# Shaping a nanobody against a NIPSNAP domain-containing protein

The surface this nanobody covers has two parts: a helical stretch where charged side chains sit beside valine and alanines, and a neighbouring aromatic-rich patch where helices meet strands. It belongs to a NIPSNAP domain-containing protein from Actinomycetes. Every structure and binding effect described here comes from computation rather than experiment.

Target sequence: MLAELRTYTLTADGREPMLRQFEEVSRPIFADIGIVVHGPWLRSLKKGEVFVYVAEFDSPDDRDAKWAAFREHPDWVQAQAREAASGSPGPIAAMETVELSR

Starting nanobody: EVQLVESGGRLVRTGGSLRLSCAASGDINDRYVIGWFRQAPGKEREVVAEITLGSGRTWHADFVKGRFTISRDNAKNTVYLQMNSLKPEDTAVYYCAAIPVEGFYPFGVHWGQGTQVTVSS

In silico complex, binder last:
């Protein structure tokens, strides 16, 4: 079993848009593909807010296949296109991904 | 870096046809979606059609279904928008864009400069 700790540094106004995108778009896709997710959690720092969740996978091959399916998912692709059309800068200033294993 | 060059916009009559091209170059790969967008004067920019560079899956907005078709030439890294049965309300600046779809990565969209399509009666 392997997990990914996914950490997103948010823009100043990013909290609500990020939570909305996660709950309305990402989480249904996670369920459809079968990605097990824990969280999300928010961490308030002096420098801004950080949005965190953990995704679990059976193996590196399982992870790679499921993220490939996520990137190609119709609902994800359409959501990204609508964000692009809106001209909004989006809620994310930076991201980090850390692999965790036993 | 990714660069996009649109071409093919011009004046056409109602009922006519037109093919737009979007030539993509640079560090483009199968983790992008190419989309056609349009913006008419005084209106918001809207998504017309999309094609994934990974699987080649397409999507078309309801207001263009049956009339417009997005496609690509894999060898030339070029995406097309075939526009049939054109109407005056299709008059707009058409843009192509390369949208990275990796993870939660909503920024980094690359835009072309736009091409004007005008449909007259």
């Amino acid at each position: 079993m392997l997990a990914e700790l996914r950490t997103y540094t948010l823009t100043a106004d990013g909290r609500e848009p990020m939570l909305r995108q996660f709950e309305e778009v990402s989480r249904p896709i996670f369920a459809d593909i079968g990605i097990v997710v824990h969280g999300p959690w928010l961490r308030s720092l002096k420098k801004g807010e950080v949005f965190v969740y953990v995704a679990e996978f059976d193996s590196p091959d399982d992870r790679d296949a499921k993220w490939a399916a996520f990137r190609e998912h119709p609902d994800w692709v359409q959501a990204q296109a609508r964000e692009a059309a809106s001209g909004s800068p989006g809620p994310i200033a930076a991201m980090e991904t850390v692999e965790l294993s036993r | 870096e990714v660069q996009l060059v649109e071409s093919g916009g011009r004046l056409v009559r109602t009922g006519g046809s037109l093919r737009l091209s979007c030539a993509a170059s640079g560090d483009i790969n199968d983790r992008y979606v190419i989309g056609w967008f349009r913006q008419a004067p005084g209106k918001e920019r809207e998504v017309v059609a999309e094609i994934t560079l990974g699987s080649g899956r397409t999507w078309h907005a309801d207001f263009v279904k049956g009339r417009f078709t997005i496609s690509r030439d894999n060898a030339k890294n070029t995406v097309y928008l075939q526009m049939n049965s054109l109407k005056p309300e299709d008059t707009a600046v058409y843009y192509c864009a390369a949208i990275p779809v990796e993870g939660f990565y909503p920024f980094g969209v690359h835009w072309g400069q736009g091409t004007q399509v005008t449909v007259s009666s």

Numbering runs sequentially along each chain, with no antibody scheme, and substitutions are always in the binder. In the starting design, our first running best, CDR2 hydrogen bonds to target E72, framework residues cover target A81, A84 and A85, and CDR3 reaches the aromatic patch.

## 1. D30H

Think of D30H as a neutral substitution for predicted binding. In CDR1, D30 only grazes target E72, and histidine likewise only grazes target R71. Elsewhere, binder E102 gains a salt bridge to R71 while binder F104 loses some packing, changes that may offset each other. The start remains the running best.

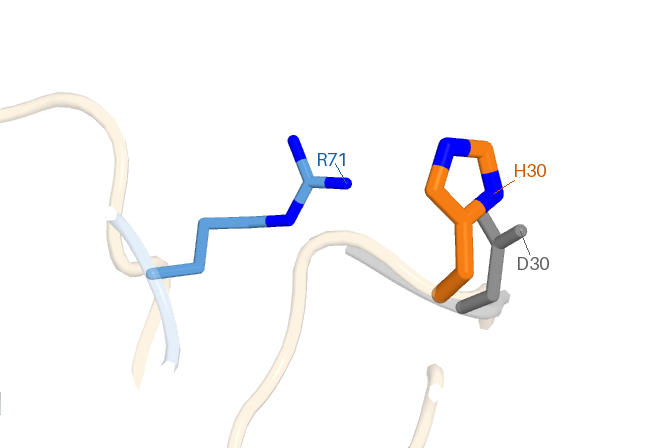
D30H near target R71, with the old binder laid onto the new pose, the old side chain in gray, the new in orange and target residues in blue. These views use one predicted model apiece and draw its polar contacts as dashes; some don't hold up in repeat predictions, and the text doesn't count them.

## 2. F104L

If I had to sum up F104L in a word, going by the prediction, it'd be worse. In CDR3, F104 nestles against target Y8, M18, F22, S26, F30, Y53 and W76. With leucine, the binder cannot be placed reliably, so there are no new contacts to read. Hydrophobic character alone is apparently not enough here.

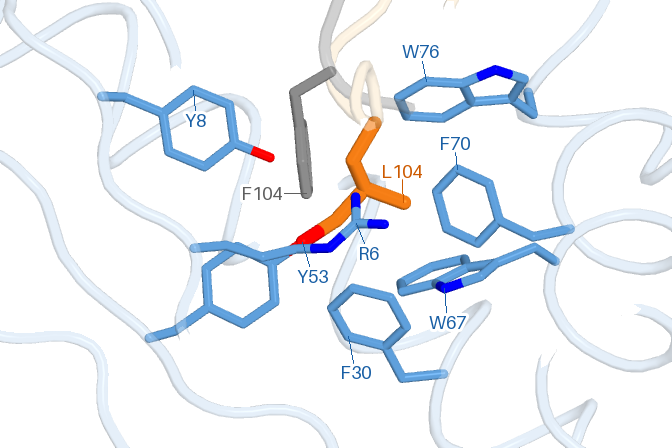
F104L among target Y8, F30, Y53 and W76.

## 3. S55D/F104V/Y105K

As far as binding the target goes, S55D/F104V/Y105K is predicted to be detrimental. Beforehand, S55 in CDR2 hydrogen bonds to target E72, while in CDR3, F104 occupies the aromatic patch and Y105 brushes target Q80. The variant has no dependable pose. Charge repulsion at E72 and loss of the F104 ring are both plausible causes, but I can't separate the substitutions.

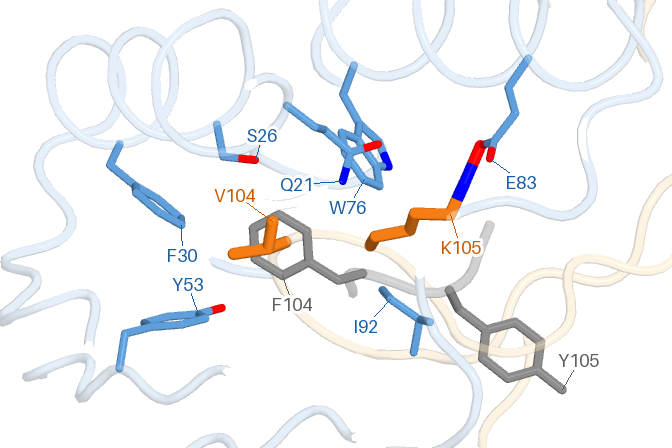
F104V/Y105K with target Q21, F30, Y53, W76 and E83.

## 4. V101Y

Provided V101Y is present, the binder's hold on the target is expected to loosen. V101 in CDR3 rests against target R71 and makes a backbone hydrogen bond with target W76. The tyrosine design cannot be positioned with confidence; perhaps its ring is too bulky for such a close approach.

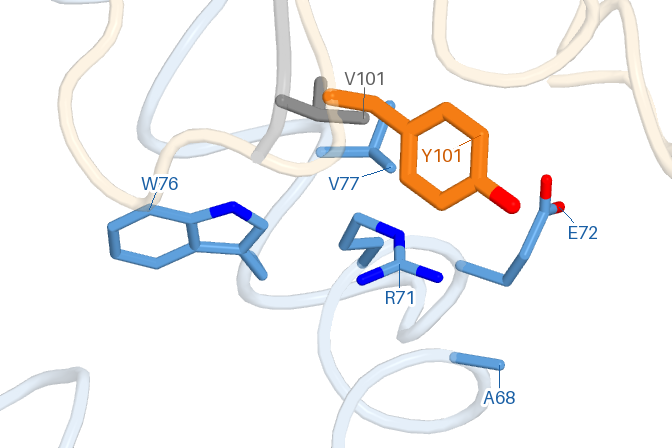
V101Y laid onto the earlier pose, beside target R71, E72, W76 and V77.

## 5. I99R/F104L

Introducing I99R/F104L lowers predicted binding to the target. I99 in CDR3 lies on target A81 and A84, a nonpolar surface that offers arginine's charge little. No trustworthy pose emerges, though, and since F104L is unfavorable alone, the arginine's own effect is unknown.

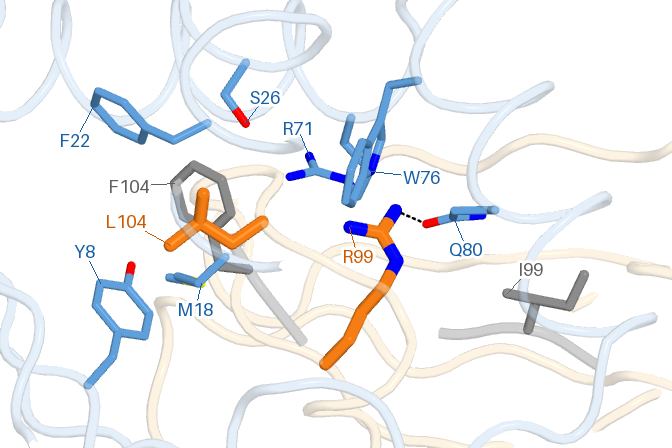
I99R/F104L with target Y8, M18, F22, W76 and Q80.

## 6. T52N

Carrying T52N, the binder forms a modelled interaction that is weaker than that of the running best. T52 in CDR2 both hydrogen bonds to target E72 and presses against it. Asparagine can hydrogen bond too, so threonine's compact, branched shape may be what counts, although the new pose is too uncertain to check.

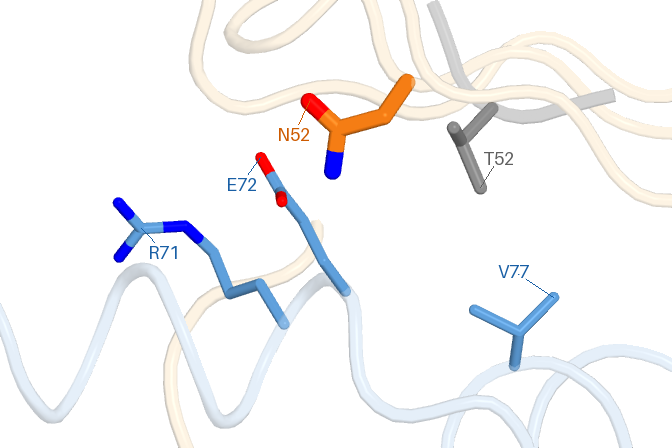
T52N beside target R71, E72 and V77.

## 7. G54R/W59Y/I99S

Think of G54R/W59Y/I99S as a downgrade to computed binding. In CDR2, G54 skims target E72 and W59 lies against target Q78, while I99 in CDR3 covers the helix alanines. Shrinking the latter two side chains could cost packing, but with no reliable pose the blame stays unassigned.

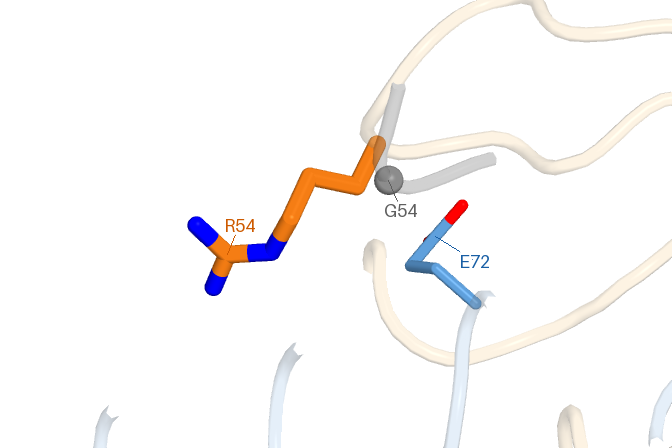
G54R laid onto the earlier pose, next to target E72.

## 8. F104P/Y105V

If I had to sum up F104P/Y105V, it'd be far better in predicted binding, and this becomes the running best. The contacts don't readily explain it. Proline trades phenylalanine's broad packing for contact with target I92, and position 105 goes from brushing target Q80 to brushing I92.

Elsewhere, binder F37 picks up target A84, and binder V101 settles against target W76. My inference is that the pair reshapes CDR3 so the rest of the binder seats better, with neither substitution earning the credit alone.

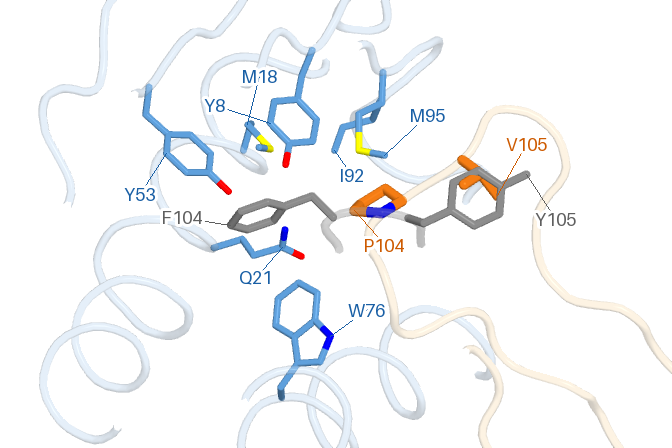
F104P/Y105V with target Y8, M18, Y53, W76 and I92.

## 9. P100Q/V109L

For binding the target, P100Q/V109L is predicted to be highly detrimental. In CDR3, position 100 gives up its faint contact with target Q80, while leucine at 109 sits on target A84 as valine does. Binder P104 and V105 gain packing, but binder I99 leaves target A81 and binder V101 loses its backbone hydrogen bond with target W76. Extra contact at the loop tip may not make up for a poorer fit along the helix.

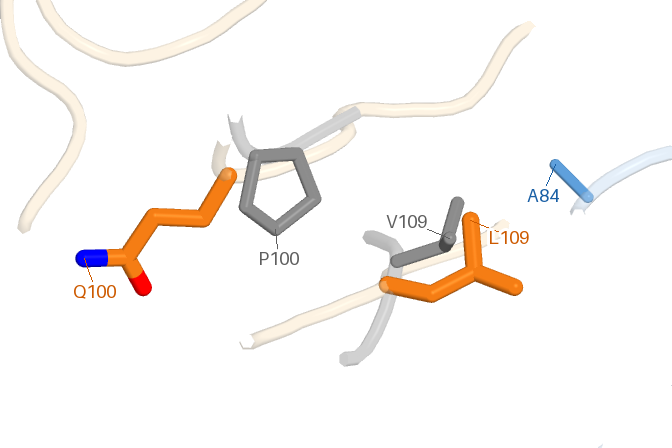
P100Q/V109L with target A84.

## 10. R31D/P100S/V101E

With R31D/P100S/V101E present, the binder's modelled hold loosens sharply. R31 in CDR1 lies against the like-charged target R71, so reversing its charge looks attractive on paper. However, the design also replaces P100, which grazes target Q80, and puts a charge in place of V101, which packs against target R71, W76 and Q80. I suspect the lost valine, but there is no credible pose to confirm that.

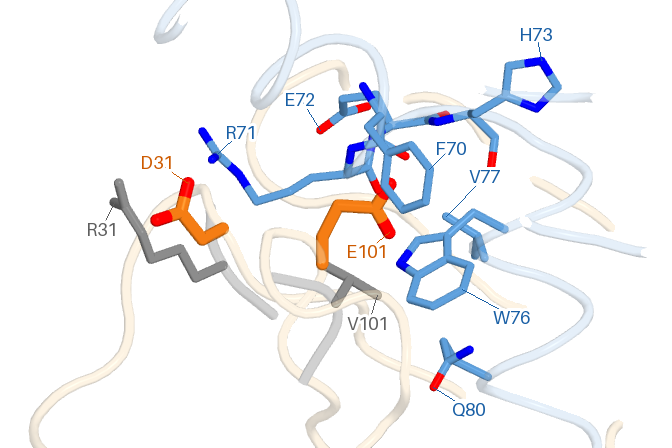
R31D/V101E laid onto the earlier pose, near target R71, E72, W76 and Q80.

## 11. E50L/P100G/F107Q

Introducing E50L/P100G/F107Q raises predicted binding, and all three substitutions join the running best. In CDR2, E50 sits on target V77 and A81; leucine keeps both contacts and adds target Q78. In CDR3, position 100 still skims target Q80, and glutamine at 107 lightly touches target Q80 and M95, where phenylalanine has no steady partner. Leucine plausibly suits that nonpolar helix face better than a carboxylate, though its effect isn't isolated.

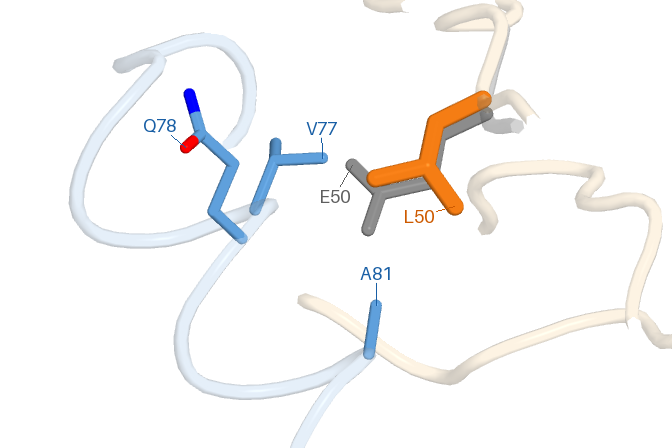
E50L against target V77, Q78 and A81.

## 12. S55A

Carrying S55A, the binder forms a predicted interaction that roughly matches that of the running best, which keeps its serine. Alanine loses the side-chain hydrogen bond to target E72 but retains the backbone one and packs against that glutamate. The hydroxyl looks dispensable.

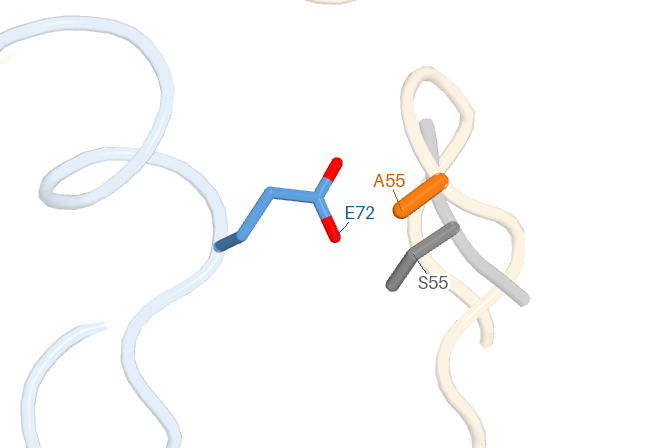
S55A beside target E72.

## 13. R57S

Think of R57S as neutral for modelled binding. R57 in CDR2 hydrogen bonds to the backbone of target E72 and leans on target P74, whereas serine hardly reaches E72. Those arginine contacts seem to contribute little, and the running best is unchanged.

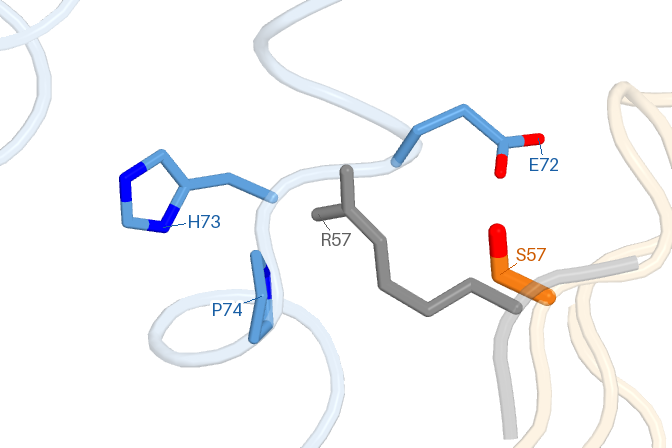
R57S near target E72, H73 and P74.

## 14. G103V

My one-word summary of G103V, as computed, would be neutral. G103 in CDR3 makes only glancing contact with target R6, Y8, F70 and W76. Valine packs against W76 and gains a backbone hydrogen bond to R6, but binder D30 loses a salt bridge it has by now formed with target R71. The changes may cancel, and glycine stays.

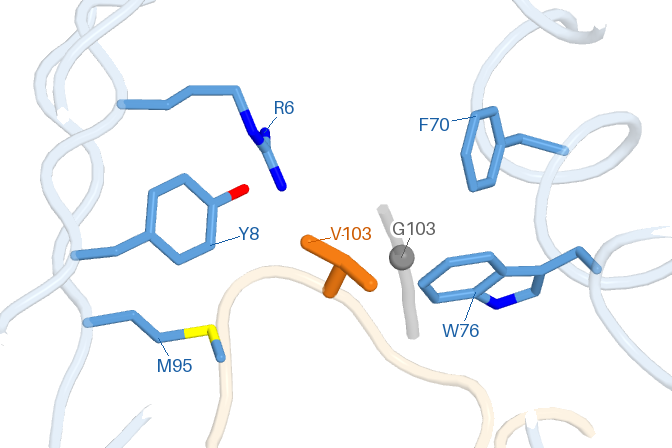
G103V among target R6, Y8, F70, W76 and M95.

## 15. P104G

As far as binding the target goes, P104G is predicted to be strongly beneficial, and it is carried forward. In the preceding running best, P104 lies against target F30, Y53, W67 and F70, with a backbone hydrogen bond to target S26. Glycine keeps only that bond, and binder V101 also comes off target Q80.

The gains are elsewhere: binder E102 forms a salt bridge with target R6, and backbone hydrogen bonds link binder G103 to target Y53 and binder D30 to target R71. Glycine probably permits a loop shape that proline forbids. Given that leucine fares worse than phenylalanine in the starting design, I read this as a matter of backbone geometry more than size.

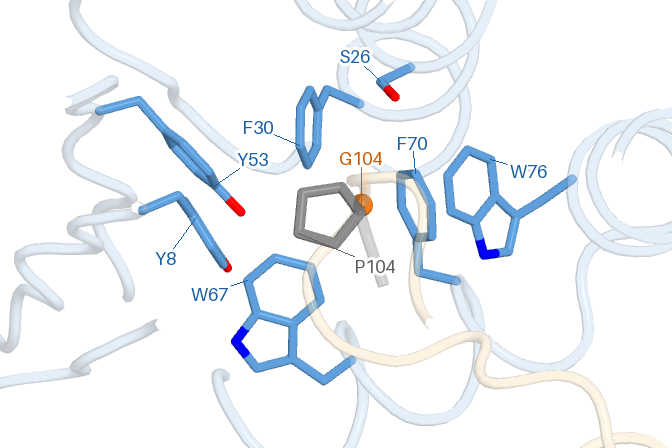
P104G with target S26, F30, Y53, W67 and F70.

## 16. L50E/V101S/Q107D

Provided L50E/V101S/Q107D is present, the binder's hold is expected to loosen greatly. Position 50 still meets target V77 and A81, and position 107 still meets target M95, but each now sets a charge against nonpolar side chains. Serine at 101 still touches and hydrogen bonds to target W76, yet lacks valine's packing against target R71.

Despite some new contacts elsewhere, binder D30 loses its bonds to R71 and binder V105 leaves target F22. Too much polarity on greasy surfaces is a reasonable guess, without singling out one substitution.

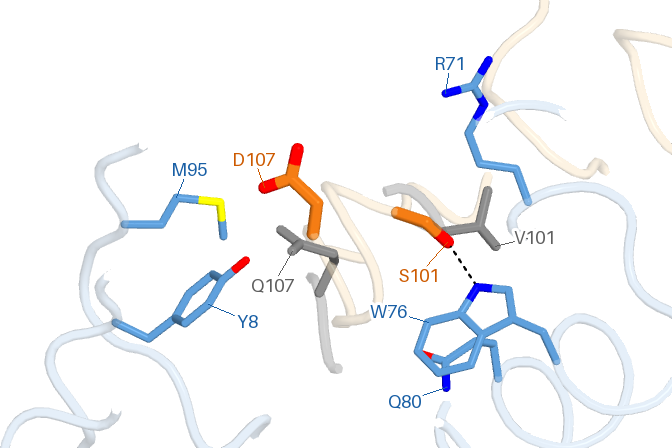
V101S/Q107D with target Y8, R71, W76, Q80 and M95.

## 17. P106L

Introducing P106L lowers predicted binding by a large margin. P106 in CDR3 fits against target Q21 and P91, while leucine merely brushes target A94. The pose shifts: binder I99 gains target A84, but binder F37 loses it, and binder D30 parts from target R71. Proline likely supplies both a snug contact and a bend that positions the loop.

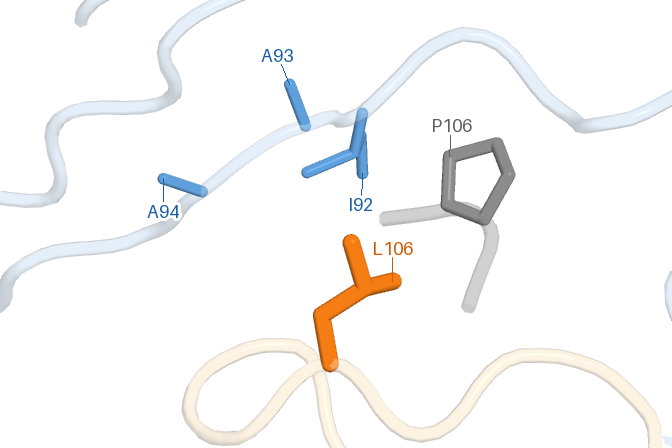
P106L near target I92, A93 and A94, with the old binder laid onto the new pose.

## What this target wants from a binder

The overall best is design 15, which carries E50L/P100G/F104G/Y105V/F107Q relative to the start. Its predicted binding is far better, and its interface is modelled with confidence.

Final sequence: EVQLVESGGRLVRTGGSLRLSCAASGDINDRYVIGWFRQAPGKEREVVALITLGSGRTWHADFVKGRFTISRDNAKNTVYLQMNSLKPEDTAVYYCAAIGVEGGVPQGVHWGQGTQVTVSS

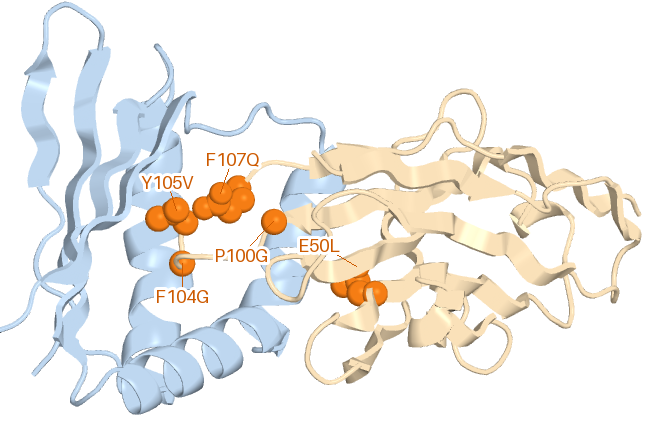
The whole final complex, with the target in pale blue, the binder in pale orange and side chains that differ from the start as orange spheres.

Along the target helix from V77 to A85, the predictions favor a nonpolar cover, supplied by binder V33, F37, V47, L50, I99, V109 and W111. At the charged end, they favor threonine at binder position 52 and CDR2 backbone hydrogen bonds to target E72. The side chains at binder positions 30, 55 and 57 each tolerate the replacement tested alone.

In CDR3, the favored arrangement has a compact V101 against target R71 and W76, then E102 paired with target R6. Glycine at 104 accompanies backbone hydrogen bonding from the loop to target S26 and Y53. Binder V105 packs against target Y8, M18, F22 and I92, and binder P106 against target Q21 and P91.

The predictions argue against tyrosine at binder position 101, asparagine at 52 and leucine at 104 or 106. More tentatively, since the evidence comes from combined substitutions, avoid polar side chains at 99 and 101 and acidic ones at 50 and 107. Above all, they favor a CDR3 that fits as a whole, even at the price of a well-packed side chain.